# A nanobody against an archaeal transcription factor

The target was a transcription factor, or possibly one domain of it, from a Candidatus Bathyarchaeota archaeon. The binder was a 122-residue nanobody, numbered here sequentially rather than by an antibody scheme.

Target sequence: MDQIEGFIIGQKRRILEKLEKRLEYENNHSFYYCYTPGCKRLSFEEATEYLFRCPKCNKSLTYYDNSKIVENLKKKIEKIKSELNE

Starting nanobody: QVQLQESGGGLVQAGGSLRLSCAASGNISSNDYMGWYRQAPGKERELVAGIIGDDRTAYADSVKGRFTISRDNAKNTVYLQMNSLKPEDTAVYYCAVVLMSSYNYRPLGPYWGQGTQVTVSS

A model of the two together, with the target as the first chain:
């Protein structure tokens, strides 16, 4: 039981670390997207290289509001922290 | 329409500095993108530095720590301070603008200047 509990706690801490790193990335960058299925969201740094044109479909890249992603990341982080009594 | 005029290019010795300016005409917002690109003979045009607003910047890895982009929104002018210049920085430097000033509207452009020659001698 203690070894199984320790393994589960360890896995949850690894997931928490990944989520917190992703949240930091999402909060510290701005994103741009062409809104064409199959194309990728680009950071500002990437978009400047392509002059705000999608490198796959050549449509304009417009601002991508990542607030829903940030909100969902915060919820997942809070849930895991609660399970870890943090 | 946006028209762009670069200035400040020239010949400089390696280790030296130059400051490029690009004045934009037309309706430019502080939220529009302005950037510097360069093209050496036989090579494709590449990013040097870009800016939106006062503080969102991007730099090519080859110029980080040596070049600084800034802008004066009252004058619709973008600047490139180039320090510690190397012969590899020799190129025609172009100013570009992309109009991005509307929420969720398609960006317009790019609009290009005519370019200014920068030559760095060893």
């Amino acid at each position: 039981m203690d070894q199984i509990e320790g393994f589960i706690i360890g896995q949850k801490r690894r997931i928490l670390e990944k989520l917190e790193k992703r949240l930091e990335y999402e909060n510290n960058h701005s994103f741009y997207y062409c809104y064409t299925p199959g194309c990728k969201r680009l950071s500002f740094e990437e978009a400047t290289e392509y002059l705000f044109r999608c490198p796959k479909c050549n449509k304009s890249l417009t601002y991508y509001d990542n607030s829903k992603i940030v909100e969902n990341l915060k919820k997942k982080i809070e849930k895991i922290k609660s399970e870890l009594n943090e | 329409q946006v028209q762009l005029q670069e200035s400040g290019g020239g010949l400089v010795q390696a280790g030296g500095s130059l400051r490029l300016s690009c004045a934009a005409s037309g309706n430019i917002s502080s939220n529009d993108y302005m950037g510097w690109y360069r093209q050496a003979p036989g090579k494709e045009r590449e990013l040097v530095a870009g800016i939106i607003g006062d503080d969102r910047t991007a730099y090519a890895d080859s110029v980080k720590g040596r070049f600084t982009i800034s802008r004066d929104n009252a004058k619709n002018t973008v600047y490139l301070q180039m320090n510690s210049l190397k012969p590899e920085d020799t190129a025609v430097y172009y100013c570009a603008v992309v109009l991005m000033s509307s929420y969720n509207y398609r960006p317009l452009g790019p609009y290009w200047g005519q370019g200014t020659q920068v030559t760095v001698s060893s």

The site on the target combined helical residues, including Phe44, Glu45 and Thr48, with loop residues, including Ser30, Tyr32, Leu51, Phe52 and Ser60 to Tyr63. The nanobody met it with all three binding loops (CDR1 to CDR3) and part of its framework.

All structures and binding effects described here were model predictions, and experiments might show otherwise. Each step altered the reference, the best design up to that point, and its substitutions were discarded unless noted.

## Step 1: Gly50 to Arg, Ile51 to Asn

Both original residues lay in CDR2 and only grazed target Phe44. Replacing them with Arg and Asn greatly weakened the predicted interaction. No reliable complex emerged. Arginine may have been too large for a glycine's space, although losing the hydrophobic isoleucine could also have mattered.

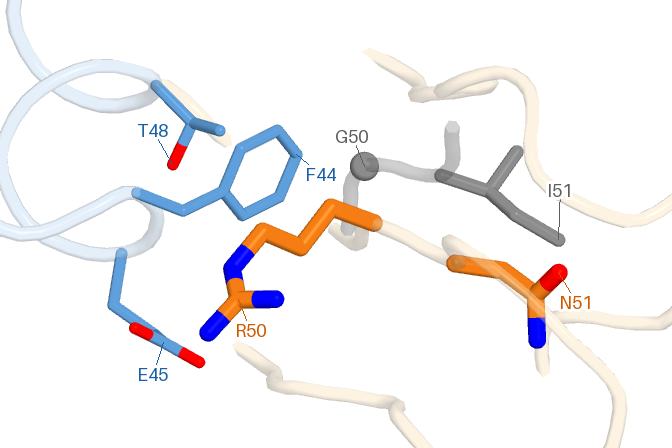
Gly50 to Arg and Ile51 to Asn near target Phe44, Glu45 and Thr48, with old side chains gray, new ones orange and target residues blue. These views use one predicted model apiece and draw its polar contacts as dashes; the discussion ignores those that don't recur across predictions.

## Step 2: Tyr33 to Trp, Gly50 to Asp

Tyr33 in CDR1 rested against target Phe44, Thr48 and Phe52, while Gly50 skirted Phe44. With Trp and Asp in their places, the binder was predicted to fall far short of the reference. Its placement was uncertain; a larger ring and a charge may both have suited this greasy patch poorly.

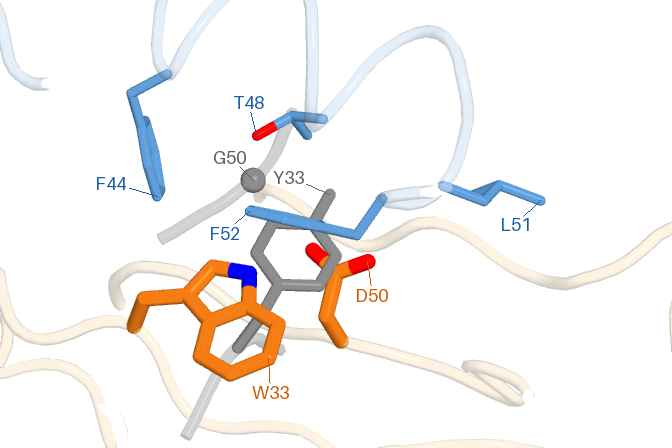
Tyr33 to Trp and Gly50 to Asp beside target Phe44, Thr48, Leu51 and Phe52.

## Step 3: Thr57 to Ala, Leu99 to Thr, Met100 to Phe, Pro107 to Ala

Thr57 in CDR2 brushed target Phe44 and Glu45. In CDR3, Leu99 made no lasting contact, Met100 lay against target Tyr32 and Phe52, and Pro107 against target Ser60 and Thr62. The binder bearing all four substitutions was predicted to hold the target better and became the reference.

Ala57 and Thr99 remained peripheral, and Phe100 met the same aromatic residues as methionine had. The Ala107 backbone hydrogen-bonded to target Ser60 and to the backbone of target Leu61, while binder Tyr105 gained a backbone pairing with target Tyr63. Proline lacks an amide hydrogen, so its removal plausibly allowed this pairing of chains, and the flat Phe100 ring may have fitted its neighbors better. Neither effect was isolated.

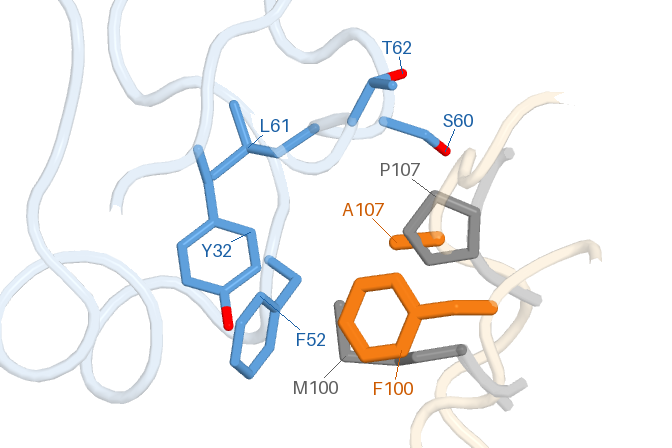
Met100 to Phe and Pro107 to Ala with target Tyr32, Phe52, Ser60, Leu61 and Thr62.

## Step 4: Gly50 to Leu, Ile51 to Phe, Tyr105 to Trp, Arg106 to Asn

Gly50 and Ile51 bordered target Phe44. In CDR3, Tyr105 paired with the backbone of target Tyr63, and Arg106 leaned on target Ser60. The four replacements sharply weakened predicted binding and left no dependable binding mode. Crowding in CDR2 was one possible cause.

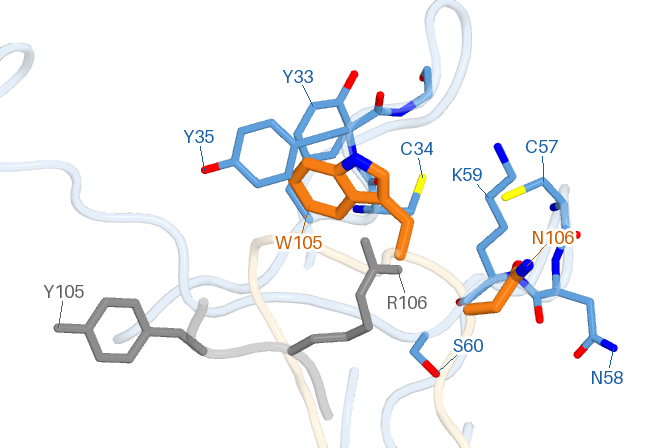
Tyr105 to Trp and Arg106 to Asn, overlaid on the reference pose near target Tyr33 to Thr36 and Cys57 to Ser60.

## Step 5: Tyr33 to Phe, Phe100 to Glu, Ala107 to Thr, Pro110 to Ser

Tyr33 and Phe100 shared target Phe52, Ala107 bonded to target Ser60 and Leu61, and Pro110 in CDR3 covered target Leu51. The variant performed far below the reference in prediction and could not be placed reliably. A carboxylate among aromatic rings at position 100 was a plausible liability, though only one of four changes.

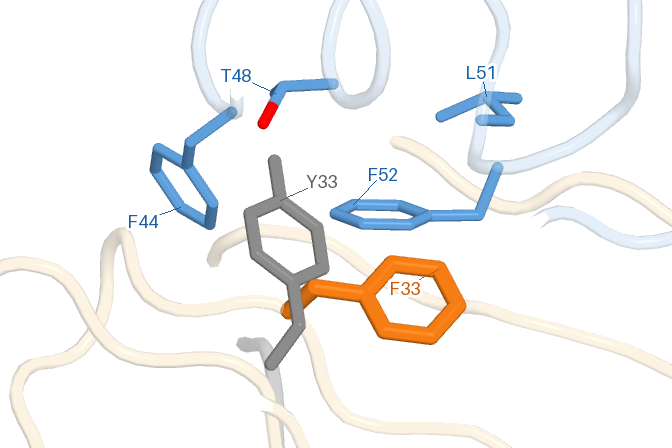
Tyr33 to Phe beside target Phe44, Thr48, Leu51 and Phe52.

## Step 6: Gly50 to Phe, Tyr105 to Phe

Gly50 sat at the edge of target Phe44, and Tyr105 bonded to target Tyr63. The binder bearing phenylalanine at both positions was expected to bind much less well. No convincing complex formed. Phenylalanine can make the same backbone bond as tyrosine, so suspicion fell more on the bulk at position 50.

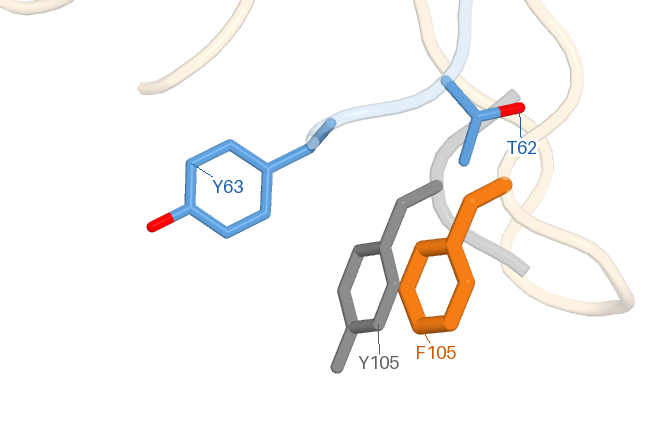
Tyr105 to Phe, overlaid on the reference pose beside target Thr62 and Tyr63.

## Step 7: Tyr33 to Gln, Gly50 to Ile, Ala107 to Met, Gly109 to Gln

Tyr33 and Gly50 faced target Phe44, Ala107 bonded to target Ser60 and Leu61, and Gly109 in CDR3 skimmed target Arg53. Together the substitutions severely weakened the modelled interaction, leaving its geometry unresolved. Losing a ring and enlarging three small residues offered several possible causes.

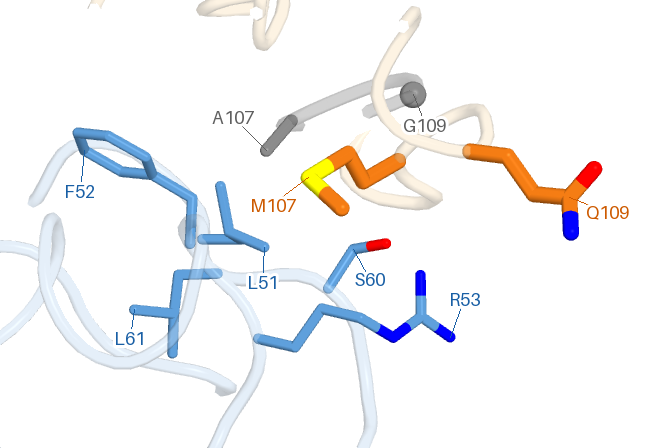
Ala107 to Met and Gly109 to Gln, overlaid on the reference pose near target Leu51 to Arg53, Ser60 and Leu61.

## Step 8: Asn104 to Leu, Gly109 to Met

These CDR3 residues lay only marginally against target Thr62 and Arg53, respectively. With Leu and Met installed, predicted binding fell far below the reference, and no trustworthy pose remained. Such faint contacts did not explain the loss. Asparagine and glycine readily adopt unusual backbone angles, so the loop's shape may have depended on them.

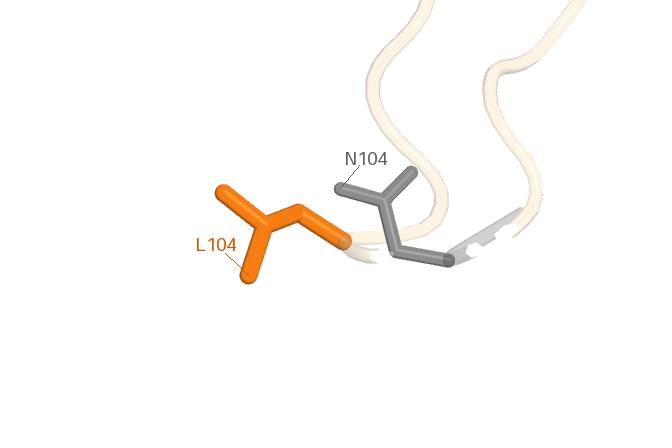
Asn104 to Leu, overlaid on the reference pose, with no target residue near enough to draw.

## Step 9: Arg106 to Gly, Ala107 to Val

Arg106 rested on target Ser60, and Ala107 bonded to target Ser60 and Leu61. The binder bearing Gly and Val was predicted to bind less well. Gly106 made only glancing contact. Val107 touched target Phe52 and Ser60 and kept the Ser60 bond, but the backbone bonds to target Leu61 and Tyr63 disappeared, as did the contact of Phe100 with target Tyr32. CDR3 had apparently shifted.

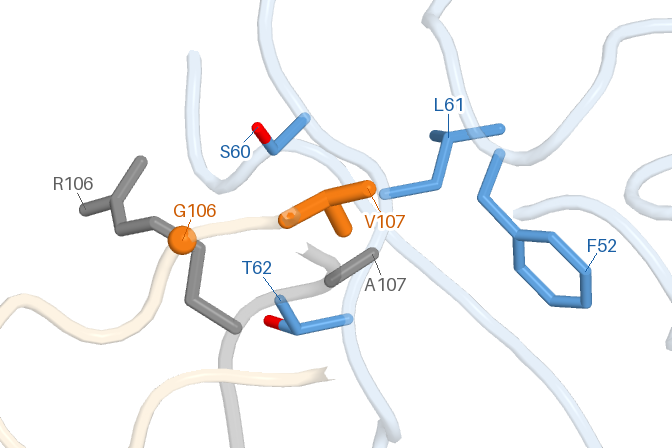
Arg106 to Gly and Ala107 to Val with target Phe52 and Ser60 to Thr62.

## Step 10: Arg56 to Gly, Phe100 to Leu

Arg56 in CDR2 hydrogen-bonded to target Ser30 and the Asn28 backbone and lay along His29 and Phe44. Phe100 contacted target Tyr32 and Phe52. Substituting Gly and Leu greatly weakened predicted binding, with no credible complex. Removing a polar anchor while trimming an aromatic contact probably cost too much.

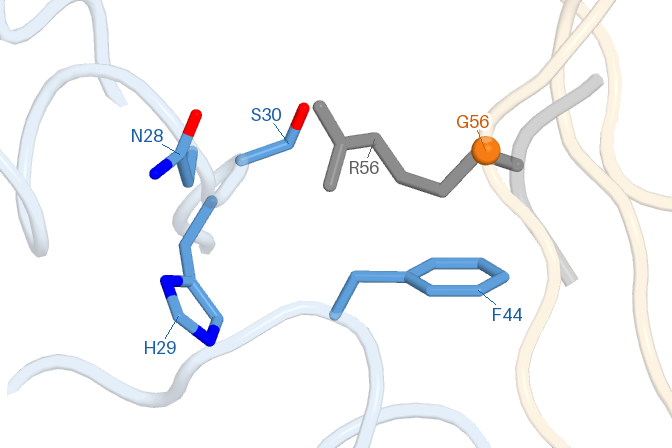
Arg56 to Gly near target Asn28, His29, Ser30 and Phe44.

## Step 11: Tyr105 to Lys, Pro110 to Asp

Tyr105 paired with the backbone of target Tyr63, and Pro110 lay on target Leu51. With Lys and Asp in their places, the binder outperformed the reference in prediction and replaced it.

Lys105 kept the backbone bond and also settled against target Tyr63, as lysine's long aliphatic stem can do on a ring. Asp110 hardly reached target Leu51, but binder Val98 now contacted it. Arg56 no longer packed against target Ser30, though their hydrogen bond survived. The new packing may have supplied the gain, which could not be assigned to either substitution alone.

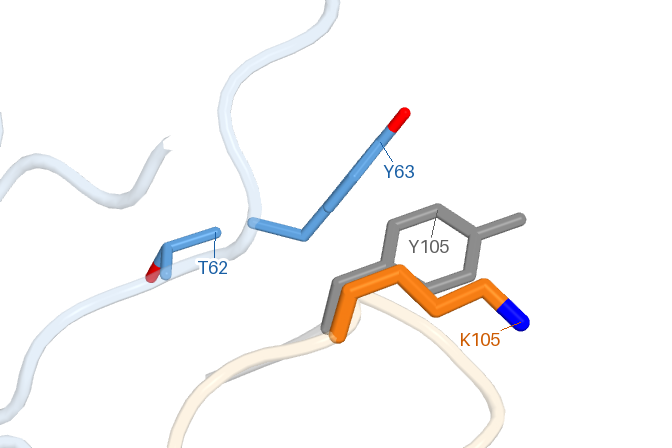
Tyr105 to Lys beside target Thr62 and Tyr63.

## Step 12: Tyr33 to His, Phe100 to Tyr

Both original rings contacted target Phe52, with Tyr33 also on target Phe44 and Thr48, and Phe100 on target Tyr32. The binder bearing His and Tyr was expected to bind far more weakly and had no well-defined pose. Both replacements were aromatic but more polar, which may have been unwelcome here.

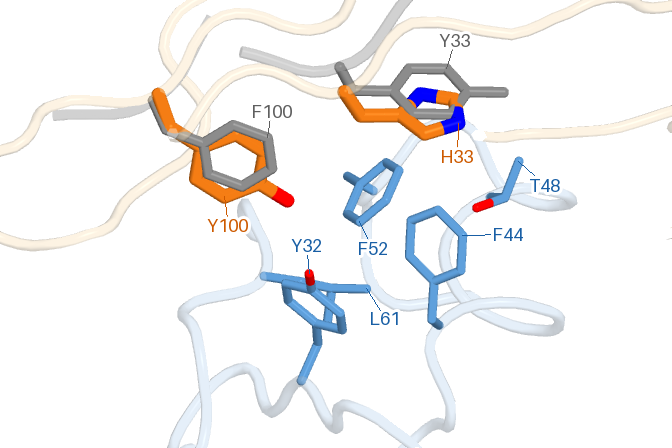
Tyr33 to His and Phe100 to Tyr among target Tyr32, Phe44, Thr48, Phe52 and Leu61.

## Step 13: Gly50 to Asn, Arg106 to Phe

Gly50 lay just within reach of target Phe44, and Arg106 rested on target Ser60. Changing them to Asn and Phe weakened the computed interaction drastically, and docking became uncertain. Even a modest side chain may have been too much at position 50, although Phe106 could have contributed.

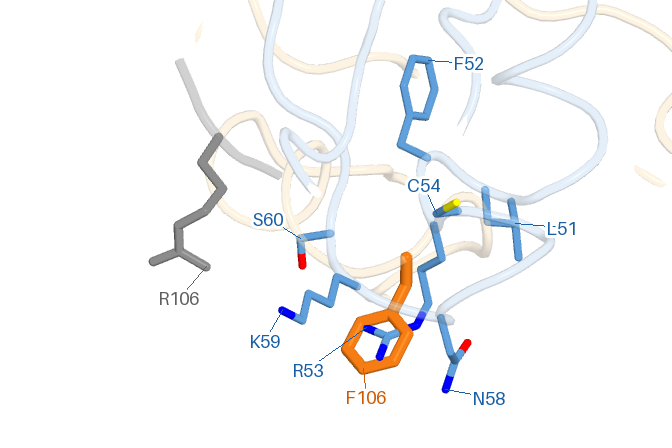
Arg106 to Phe, overlaid on the reference pose near target Leu51 to Cys54 and Asn58 to Ser60.

## Step 14: Ile51 to Met, Arg106 to Gly

Ile51 grazed target Phe44, while Arg106 contacted target Ser60. The Met and Gly variant was predicted to underperform the reference. Met51 remained marginal, and Gly106 only brushed target Leu61 and Thr62. Binder Ile52 gained contact with target Phe52, but Phe100 lost target Tyr32. The resemblance to step 9 suggested that arginine helped to seat CDR3.

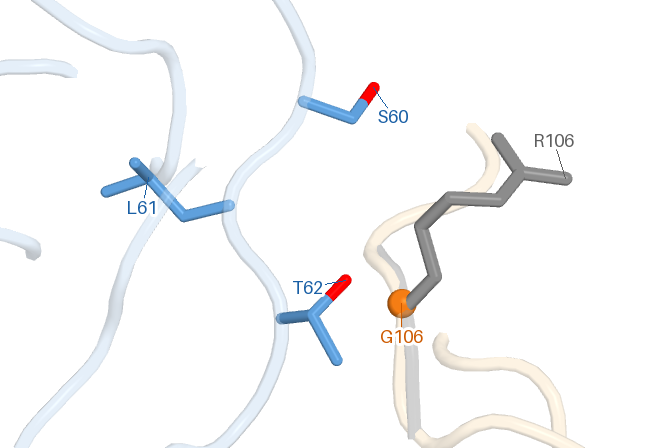
Arg106 to Gly beside target Ser60, Leu61 and Thr62.

## Step 15: Tyr33 to Phe, Arg56 to Pro, Ala58 to Gly, Lys105 to Asn

Tyr33, Arg56 and the CDR2 residue Ala58 all touched target Phe44, and Lys105 held target Tyr63. The binder bearing these substitutions was predicted to bind far worse. It adopted a different pose: Phe33 retained only target Phe52, Pro56 lost steady contact, and Gly58 scarcely reached target Phe44. Asn105 moved to target Lys59 and the Ser60 backbone. Loosening the grip around Phe44 may have let the nanobody slide.

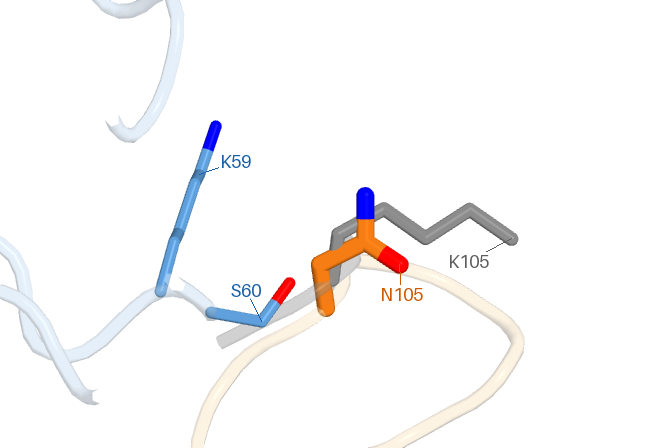
Lys105 to Asn near target Lys59 and Ser60, with the reference binder overlaid on the variant's pose.

## Step 16: Arg56 to Phe, Arg106 to Ser

Arg56 bonded to target Asn28 and Ser30, and Arg106 lay on target Ser60. Replacing them with Phe and Ser weakened predicted binding. Phe56 rested on target His29 and Ser30 but lost the hydrogen bonds and the contact with target Phe44, while Ser106 shifted to target Thr62. Packing alone seemed a poor replacement for arginine's polar contacts.

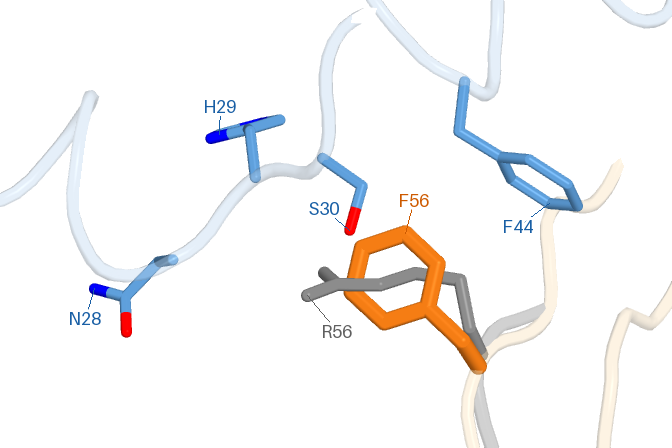
Arg56 to Phe with target Asn28, His29, Ser30 and Phe44.

## Step 17: Tyr33 to Trp, Gly50 to Val, Ala57 to Asn, Lys105 to Asp

Tyr33 pressed on target Phe44, Gly50 and Ala57 lay at its fringe, and Lys105 engaged target Tyr63. The variant ranked far beneath the reference in predicted binding and found no dependable orientation. As in step 2, enlarging positions 33 and 50 may have overfilled the interface.

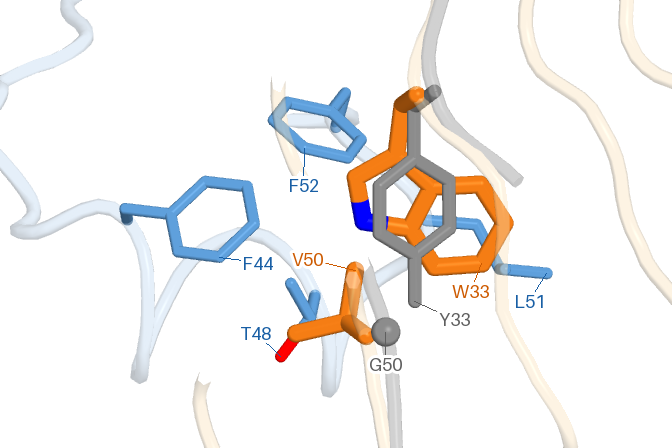
Tyr33 to Trp and Gly50 to Val, overlaid on the reference pose near target Phe44, Thr48, Leu51 and Phe52.

## Step 18: Gly50 to Asn, Ile52 to Leu

In CDR2, Gly50 skirted target Phe44 and Ile52 sat firmly against it. The binder bearing Asn and Leu was expected to bind much more poorly, and its position was unresolved. Because leucine preserved size and hydrophobicity, Asn50, shared with step 13, was the likelier cause.

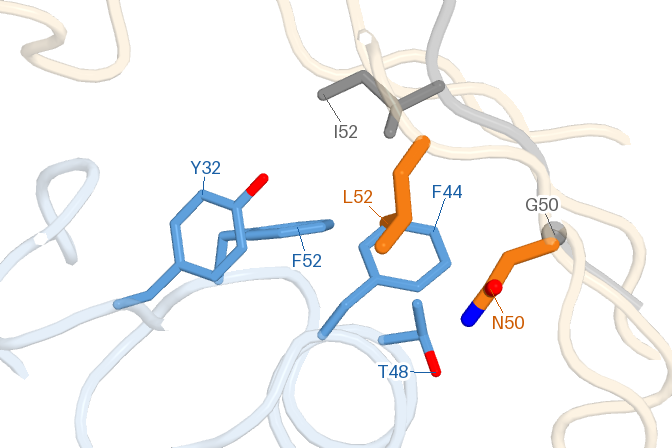
Gly50 to Asn and Ile52 to Leu, overlaid on the reference pose near target Tyr32, Phe44, Thr48 and Phe52.

## Step 19: Ala57 to Lys, Ala107 to Val

Ala57 brushed target Phe44 and Glu45, and Ala107 bonded to target Ser60 and Leu61. Introducing Lys and Val weakened the predicted interaction. Lys57 stayed peripheral, while Val107 touched target Ser60 without either hydrogen bond. Binder Tyr33 and Leu47 gained contacts with target Leu51 and Glu49, respectively. However, Phe100 lost target Tyr32, Arg106 lost target Ser60, and Lys105 lost its bond to target Tyr63. As in step 9, branched valine appeared to disturb the backbone pairing.

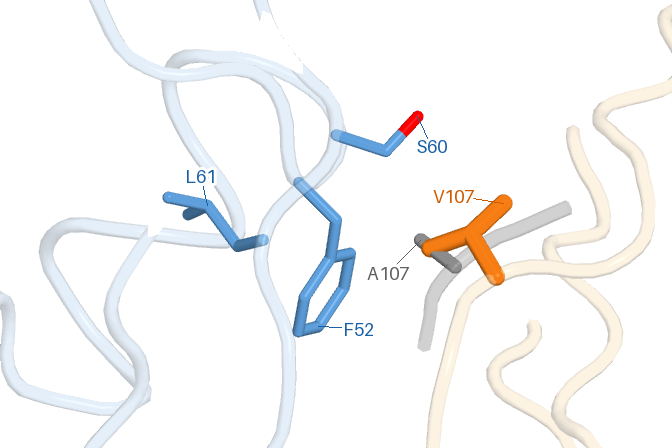
Ala107 to Val beside target Phe52, Ser60 and Leu61.

## What the predictions favored

The best design came from step 11 and carried Ala57, Thr99, Phe100, Lys105, Ala107 and Asp110. It had a confidently modelled interface and was predicted to bind far better than the starting nanobody.

Final nanobody: QVQLQESGGGLVQAGGSLRLSCAASGNISSNDYMGWYRQAPGKERELVAGIIGDDRAAYADSVKGRFTISRDNAKNTVYLQMNSLKPEDTAVYYCAVVTFSSYNKRALGDYWGQGTQVTVSS

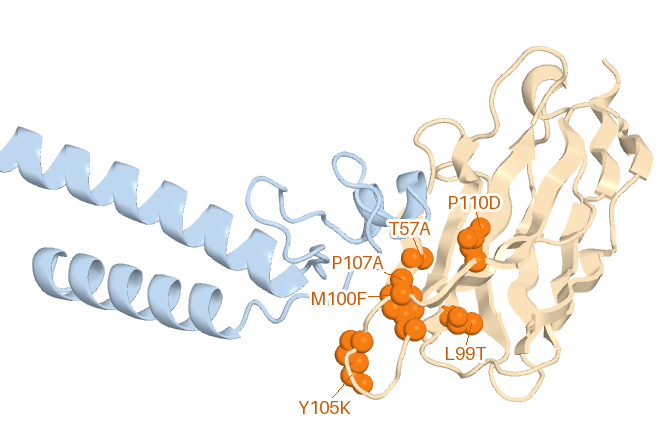
The final complex, with the target pale blue, the binder pale orange and side chains that differ from the start as orange spheres.

The predictions favored hydrophobic cover for the target's central patch. Binder Tyr33, Ile52 and Ala58 surrounded target Phe44, and Phe100 met target Tyr32 and Phe52. Val98 and the framework residues Tyr37 and Trp112 covered target Leu51, with Tyr37 also bonding to the backbone of target Thr48.

At the edges, they favored hydrogen bonds. Binder Arg56 supplied a long donor side chain for target Asn28 and Ser30. Lys105, Arg106 and a small Ala107 laid CDR3 along target Ser60 to Tyr63, where backbone pairing seemed more valuable than added bulk.

They disfavored any tested side chain in place of Gly50, replacement of Tyr33 or either interface arginine, polar residues at position 100, proline or valine at 107, and enlargement of Gly109. Substitutions always came in groups, so these were recurring patterns rather than isolated effects, the most persistent being the preference for glycine at binder position 50.